Our starting design was a nanobody that sat, in its modelled pose, against the beta strands of a transthyretin/hydroxyisourate hydrolase domain-containing protein from Pseudomonadota. Every structure and outcome here was computed, with each change judged by how the predicted interface responded, and nothing was measured.

The target sequence was: MKSISSHVLDGVRGSDAIGLRVSAYRLAATGEKSKIVEVQTDRSGRLTIEVDPCDDDSETRYEFVFHSREYFAEHALDGLKSPIHETVIRLDLSEVETCCHVPIIMSPHTYSTWWSSSDR

The nanobody began as: QVQLVESGGGLVQAGGSLRLSCAASGYTFGLKMRGWFRQAPGKEREGVAAMNLKFGLKLYADSVKGRFTISRDKGKNTVYLQMDSLKPEDTATYYCAATDSYDFWNRVKHWGQGTQVTVSS

Folding the sequences together gives this model.
């Protein structure tokens, strides 16, 4: 099992992004994209999932879709008009031993993300 | 059409362990996720653990992470919840649940009848 976690920050209000919908997909080497889970960030703007990579190969990828426009619209921040509809992070877990933490700070016009081997 | 039957609940001392089982019968084709909710007296029902039936992806509530483990026996169409290091706060009725959606926390389609877990101090 490998742990994938995130902490989502609202870059407009300077707060945790609570209740943000995130969809996760597994991409097979064949190009097949399969939805595997959908969750919302918790009251601290966080999520964690555990993935079983036992049937993965070297070309398997995981894709996380952060539904950012939906979030800003629900908070009446969509009046800033941005073509950024959602933020997508595609991960290669083959090099991850146990934990992959992928925080994100987002606004309608920009986002920043990074990763670490430990949850912060 | 789908029936979920929980077993394994009971009374246990704090620090102890229990293993809950949820057997599914009937037409289970199309189910995507199975898992567990719980409801303590006077509280809202809350998600505990869930798994994707195809890819083995697992979710846990923060309050149980590291103490509870969801698993399954594909041959018996049964999902398990191993509960270790139990606390009085874990006292609740535990419901197994299933859905044909990937949004397990919000789109449960089938519920079990529930099994009581009581953790004494």
């Amino acid at each position: 099992m490998k742990s994938i976690s995130s902490h989502v920050l609202d870059g407009v209000r300077g707060s945790d992004a609570i209740g943000l919908r995130v969809s996760a997909y597994r991409l097979a080497a064949t190009g097949e994209k399969s939805k595997i889970v959908e969750v919302q960030t918790d009251r601290s703007g966080r999520l964690t999932i555990e993935v079983d990579p036992c049937d993965d190969d070297s070309e398997t990828r995981y894709e996380f879709v952060f539904h950012s426009r939906e979030y800003f619209a629900e908070h009446a921040l969509d009046g800033l008009k941005s073509p950024i509809h959602e933020t997508v992070i595609r991960l290669d877990l083959s090099e991850v031993e146990t934990c992959c933490h992928v925080p994100i700070i987002m606004s309608p016009h920009t986002y920043s993300t990074w990763w670490s081997s430990s949850d912060r | 059409q789908v029936q979920l039957v929980e077993s394994g609940g009971g009374l246990v001392q704090a620090g102890g362990s229990l293993r809950l089982s949820c057997a599914a019968s009937g037409y289970t084709f199309g189910l995507k996720m199975r898992g567990w909710f719980r409801q303590a007296p006077g509280k809202e029902r809350e998600g505990v653990a869930a798994m994707n039936l195809k890819f083995g992806l697992k979710l846990y509530a923060d309050s149980v992470k590291g103490r509870f483990t969801i698993s399954r026996d594909k041959g018996k169409n049964t999902v398990y919840l191993q509960m270790d290091s139990l606390k009085p706060e874990d006292t609740a009725t535990y419901y197994c649940a299933a859905t044909d959606s990937y949004d397990f926390w919000n789109r449960v389609k089938h519920w079990g009848q529930g099994t009581q877990v009581t953790v004494s101090s």

Residues are numbered sequentially along each chain, without an antibody numbering scheme. In CDR2, Phe55, Leu57 and Leu59 covered a hydrophobic patch formed by the target's Ile36, Val37, Val39 and Ile49, while Lys58 paired its backbone with the target's Glu50. Met33 of CDR1 rested on the target's Val37, and Tyr102 of CDR3 lay along the same strand. Each variant was made from the best design so far, which I'll call the template.

We began with F104Y and W105R in CDR3, where Phe104 grazed the target's Glu38 and Trp105 its Val39. The result was a large predicted loss, with no reliable pose. Such light contacts hardly explain that, though the aromatic pair may have helped shape the loop.

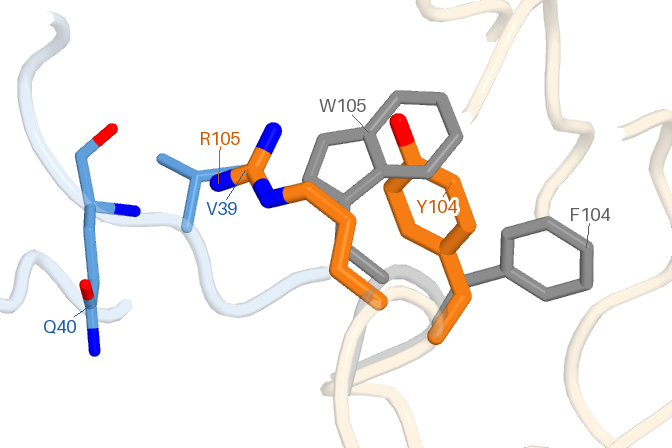
F104Y and W105R overlaid on the template's pose near target Val39 and Gln40, with old side chains gray, new ones orange and target residues blue. These views use one predicted model apiece and draw its polar contacts as dashes; the text follows the consensus of the predictions, so the two can differ.

Next came K54R and K58R in CDR2. Lys54 had no stable contact, while Lys58 lay against the target's Met1 alongside its backbone bond to Glu50. The modelled interface improved, and this became the template. Arg54 formed a salt bridge with the target's Glu32, Arg58 kept the lysine's contacts, and the binder's Gly56 gained a backbone hydrogen bond with the target's Asp52. Arginine's broad charged group may suit these acidic surroundings, but neither replacement was tested alone.

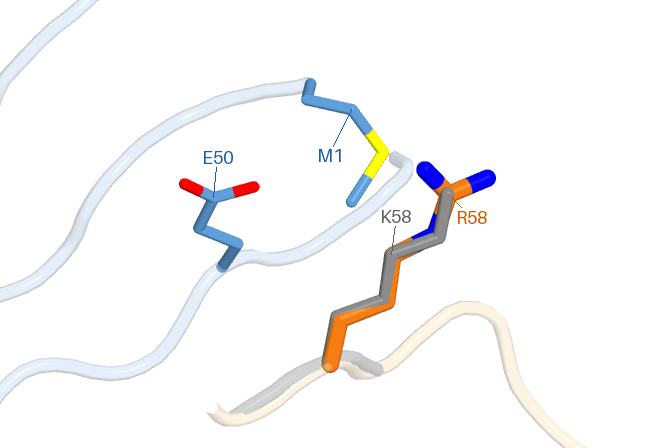
K58R beside target Met1 and Glu50.

N52E and Y102H then altered both loops. Asn52 had hydrogen-bonded to the backbone of the target's Ile36; Tyr102 had covered Lys35, Ile36 and Val37 and paired its backbone with Glu38. Predicted affinity fell sharply, and no dependable pose emerged. Both replacements bordered the same strand, so this variant could not separate their effects.

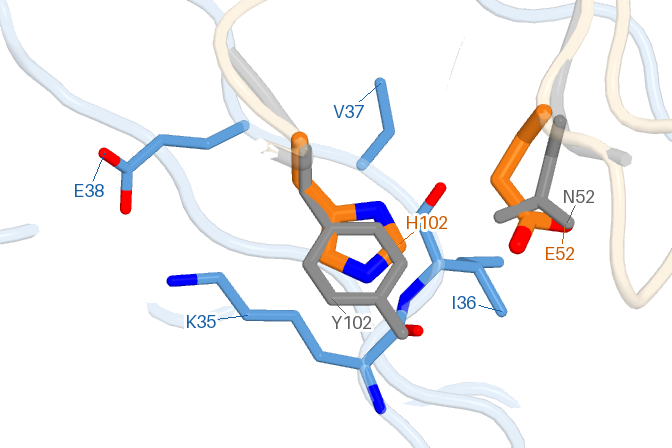
N52E and Y102H on the template's pose, with target Lys35, Ile36, Val37 and Glu38.

R34M replaced a CDR1 arginine that made no lasting contact with the target. This was a better predicted binder, and we carried it forward. Met34 made no lasting contact either, so any benefit was presumably indirect, perhaps through better packing within the nanobody.

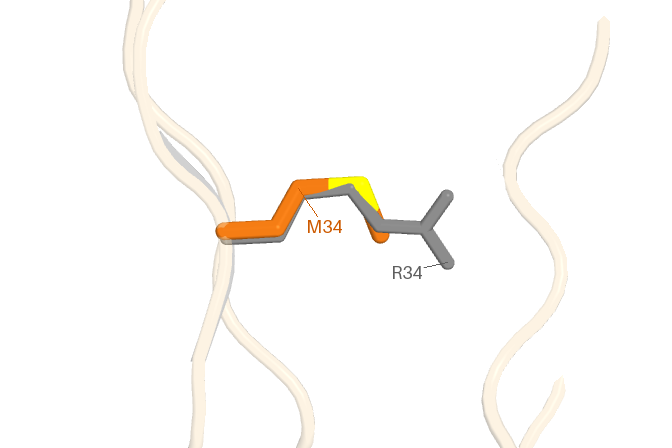
R34M, with no target residue close enough to be drawn.

The following variant combined N52E, R54K and D100S. Asn52 bonded to the target's Ile36 backbone, Arg54 paired with its Glu32, and Asp100 in CDR3 had no regular partner. The set was predicted to destabilize the complex severely, leaving its pose uncertain. Lysine had not held the salt bridge in the starting design, so losing that pairing may have contributed.

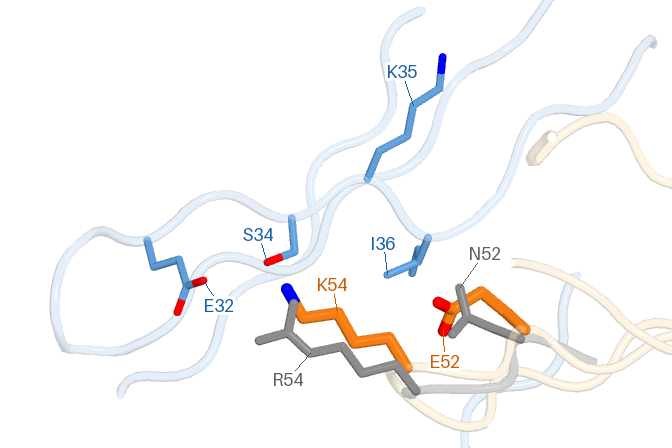
N52E and R54K on the template's pose, near target Glu32, Ser34, Lys35 and Ile36.

N52I and G56K changed the CDR2 residues that hydrogen-bonded to the backbones of the target's Ile36 and Asp52, respectively. The modelled interface deteriorated badly, and the nanobody could not be placed with confidence. Glycine allows backbone angles that other residues resist, so lysine may have strained the turn, although the isoleucine could also have been responsible.

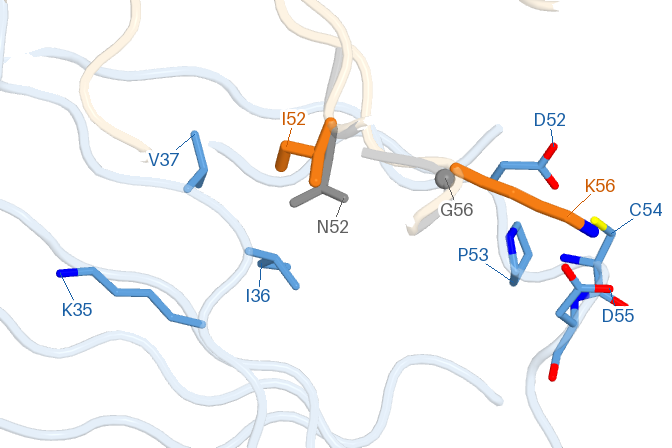
N52I and G56K on the template's pose, near target Ile36, Asp52 and their neighbors.

With F55K and G56E, we replaced that same glycine and the phenylalanine lying against the target's Arg26, Ser34 and Ile36. This was a far poorer predicted binder, without a settled pose. Lysine would bring positive charge toward Arg26, and glutamate negative charge toward the target's Asp52, so either might have been repelled.

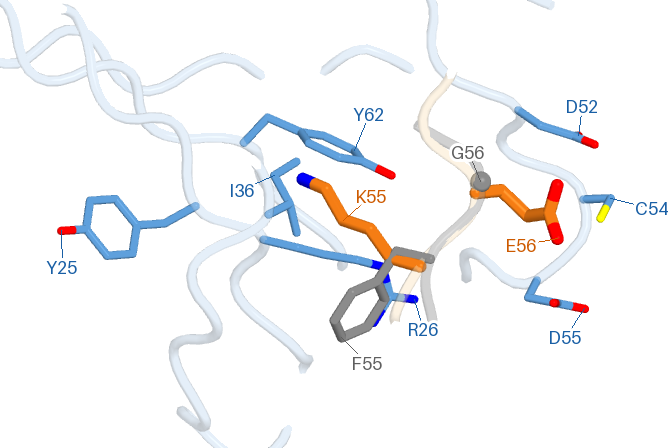
F55K and G56E on the template's pose, among target residues including Arg26, Ile36 and Asp52.

R58H acted alone, on the arginine that touched the target's Met1 and paired backbones with Glu50. Predicted affinity fell steeply, and no convincing pose remained. Histidine can make the same backbone bond, which suggests that the side chain mattered. It is shorter and mostly neutral, probably a poorer match for the target's nearby Glu50 and Asp52.

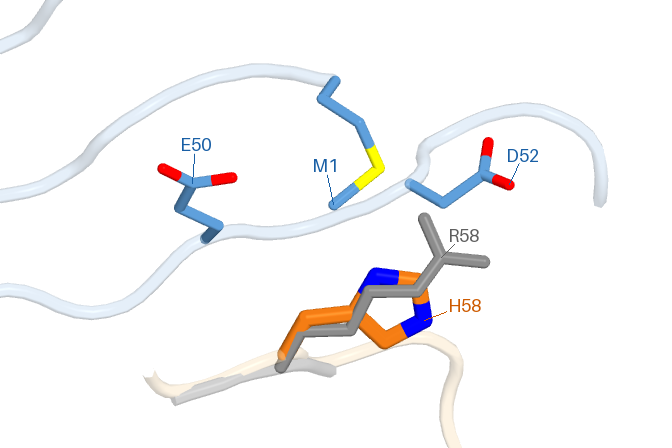
R58H on the template's pose, beside target Met1, Glu50 and Asp52.

Then we tried R58E, L59T and D103R. Arg58 lay by the target's Met1 and Glu50, Leu59 nestled against Val37, Val39 and Ile49, and Asp103 in CDR3 sat near the like-charged Glu38. Together they brought a heavy predicted loss and no trustworthy pose. Any relief of repulsion at position 103 was perhaps outweighed by an acid facing acids at 58 and thinner hydrophobic cover at 59.

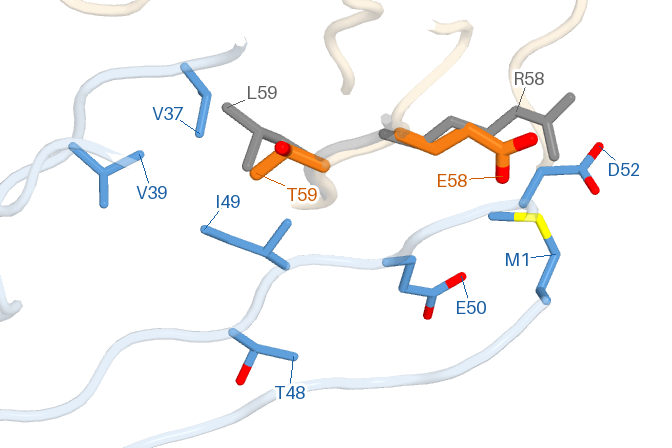
R58E and L59T on the template's pose, with target residues including Val37, Val39, Ile49 and Glu50.

Y102H by itself exchanged the ring that covered the target's Lys35, Ile36 and Val37, at the position whose backbone bonded to Glu38. The modelled interface deteriorated greatly. Yet His102 kept those contacts and added a hydrogen bond to the Lys35 backbone, while the binder's Gly56 lost its bond to the target's Asp52. The contacts explain this poorly, but tyrosine's larger ring may simply have covered the strand better. This replacement could also account for the earlier loss when it accompanied N52E.

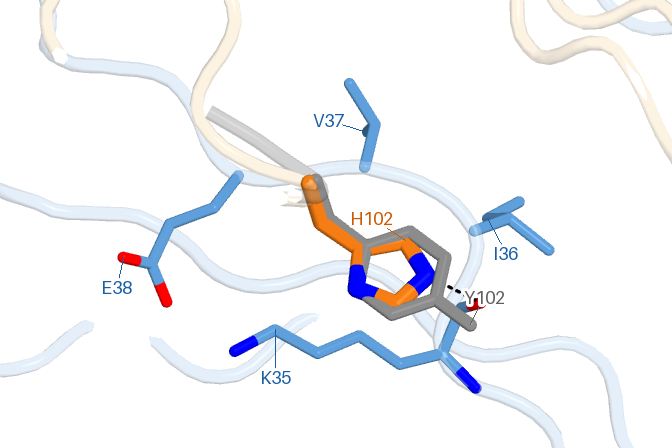
Y102H against target Lys35, Ile36, Val37 and Glu38.

R54G and R58E replaced both CDR2 arginines, one paired with the target's Glu32 and the other lying along Met1 and Glu50. The pair was predicted to destabilize the complex strongly, and the pose became unreliable. Glycine cannot form the salt bridge, and glutamate would face an acidic edge, so both probably worked against the charge match.

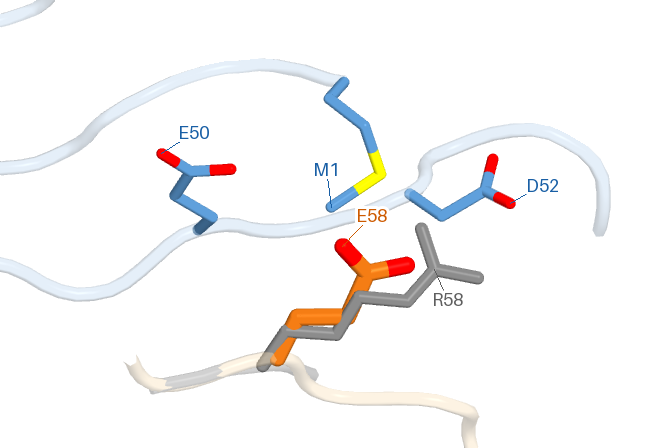
R58E on the template's pose, near target Met1, Glu50 and Asp52.

F55V and L59F redistributed hydrophobic bulk in CDR2, where Phe55 met the target's Arg26, Ser34 and Ile36, and Leu59 met Val37, Val39 and Ile49. Predicted affinity fell a long way, with no clear pose. Hydrophobicity alone was apparently insufficient: valine may have been too short, or phenylalanine too bulky for leucine's place.

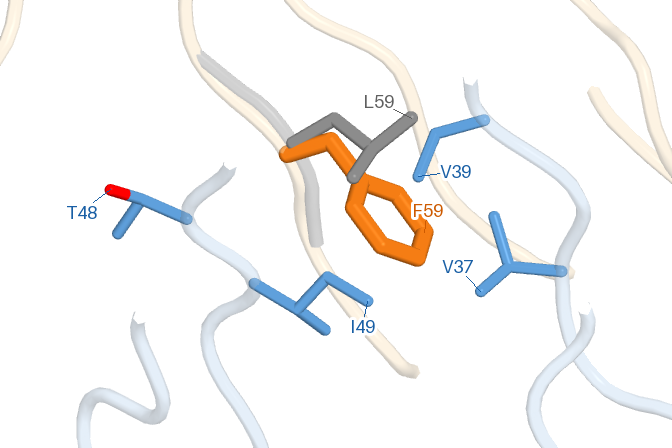
L59F on the template's pose, with target Val37, Val39, Thr48 and Ile49.

Another variant joined G56N, Y102K and N106L. Gly56 bonded to the target's Asp52, Tyr102 lay along Lys35 through Glu38, and Asn106 in CDR3 just brushed Gln40. It was a much poorer predicted binder that found no secure placement. Given the histidine result, losing the tyrosine was a likely cause, though the other replacements may have added to it.

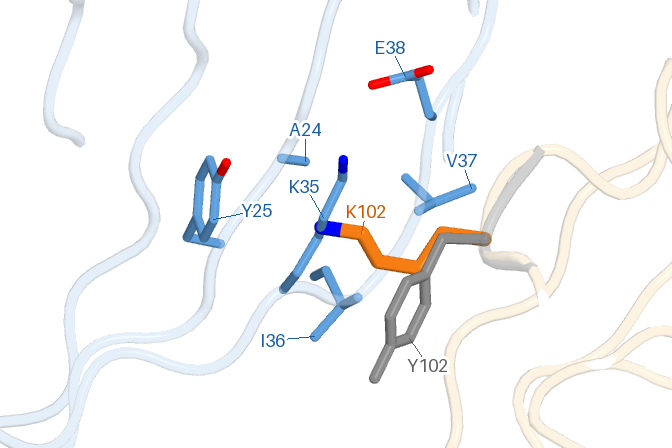
Y102K on the template's pose, near target residues including Lys35, Ile36, Val37 and Glu38.

F55D put a small acid in place of the ring resting on the target's Arg26, Ser34 and Ile36. The predicted loss was large, and the pose was left unresolved. Aspartate might in principle pair with Arg26, but the result suggests that a broad side chain covering Ile36 mattered more than opposite charge.

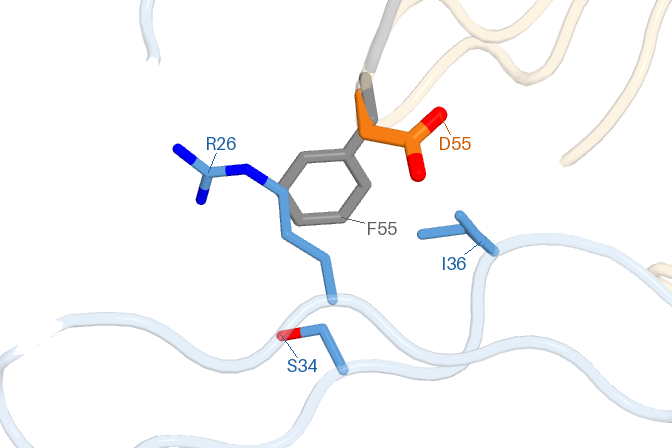
F55D on the template's pose, beside target Arg26, Ser34 and Ile36.

We then combined N52E, L57A and K109L. Asn52 bonded to the target's Ile36 backbone, Leu57 touched Ile36, Val37 and Ile49, and Lys109 in CDR3 had no persistent contact. Predicted affinity rose, making this the new template. Glu52 and Ala57 both lay against Ile36, Leu109 remained unengaged, and the bond from Gly56 to the target's Asp52 disappeared. The contacts offer no clear reason for the gain. The smaller alanine may have made room for glutamate, which had fared poorly in variants retaining Leu57, but those carried other changes too.

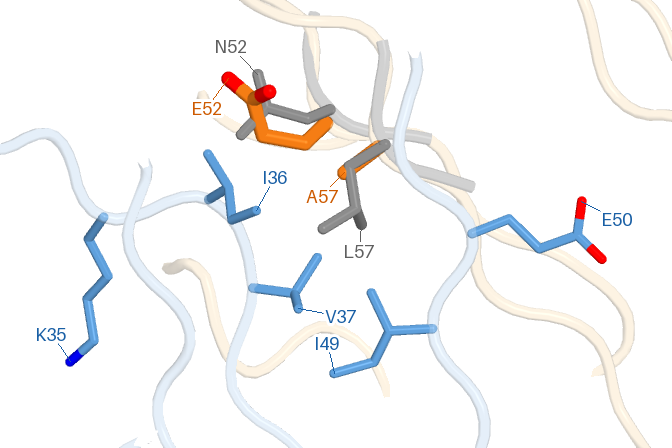
N52E and L57A near target Lys35, Ile36, Val37, Ile49 and Glu50.

F55H, R107A and V108E changed the ring on the target's Arg26, Ser34 and Ile36, along with two CDR3 residues lacking steady contacts. Predicted affinity was essentially unchanged, and the template stayed. His55 still lay against Arg26 and Ile36, though no longer Ser34, while Ala107 and Glu108 made no steady contacts. A flat ring may have been enough here, unless the CDR3 changes masked a cost.

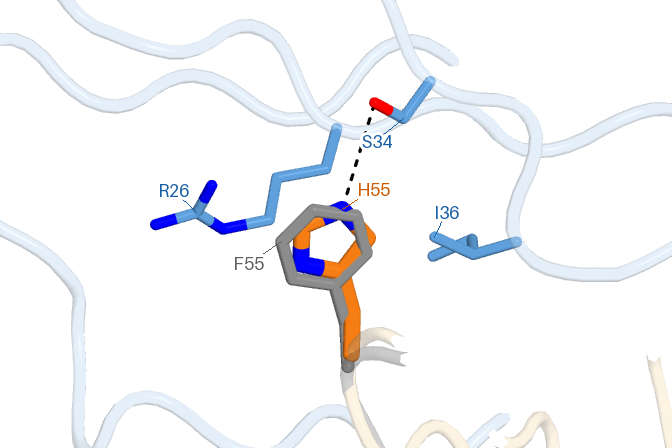
F55H against target Arg26, Ser34 and Ile36.

The best design overall therefore carried R34M, N52E, K54R, L57A, K58R and K109L. It was a far better predicted binder than the start, with a confidently modelled interface.

Its sequence was: QVQLVESGGGLVQAGGSLRLSCAASGYTFGLKMMGWFRQAPGKEREGVAAMELRFGARLYADSVKGRFTISRDKGKNTVYLQMDSLKPEDTATYYCAATDSYDFWNRVLHWGQGTQVTVSS

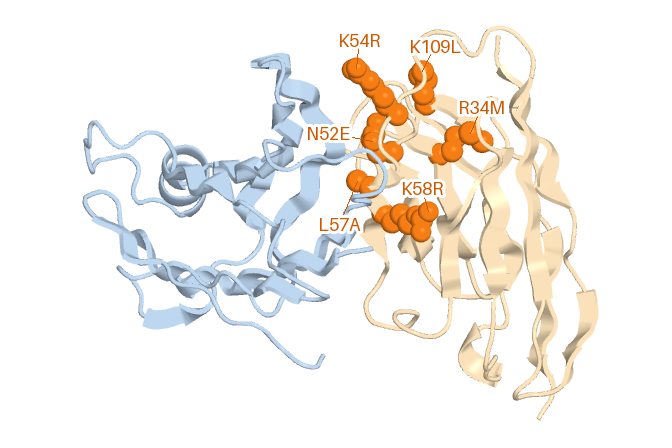
The final complex, with the target pale blue, the binder pale orange and side chains that differ from the start as orange spheres.

So what did this target want? The predictions favored covering its hydrophobic strands with the binder's Tyr102, Leu59, Met33 and a ring at position 55, either phenylalanine or possibly histidine. Around that patch they favored positive charge, with Arg54 reaching the target's Glu32 and Arg58 beside its Glu50, and they retained backbone pairing from positions 58 and 102. Methionine was preferred to arginine at binder position 34, and Glu52, Ala57 and Leu109 were favored as a set.

The predictions argued most directly against histidine at binder positions 58 or 102 and aspartate at 55. Replacing Gly56 or Leu59, putting an acid at 58, and changing the Phe104 and Trp105 pair also looked risky, although those changes were only seen in combination.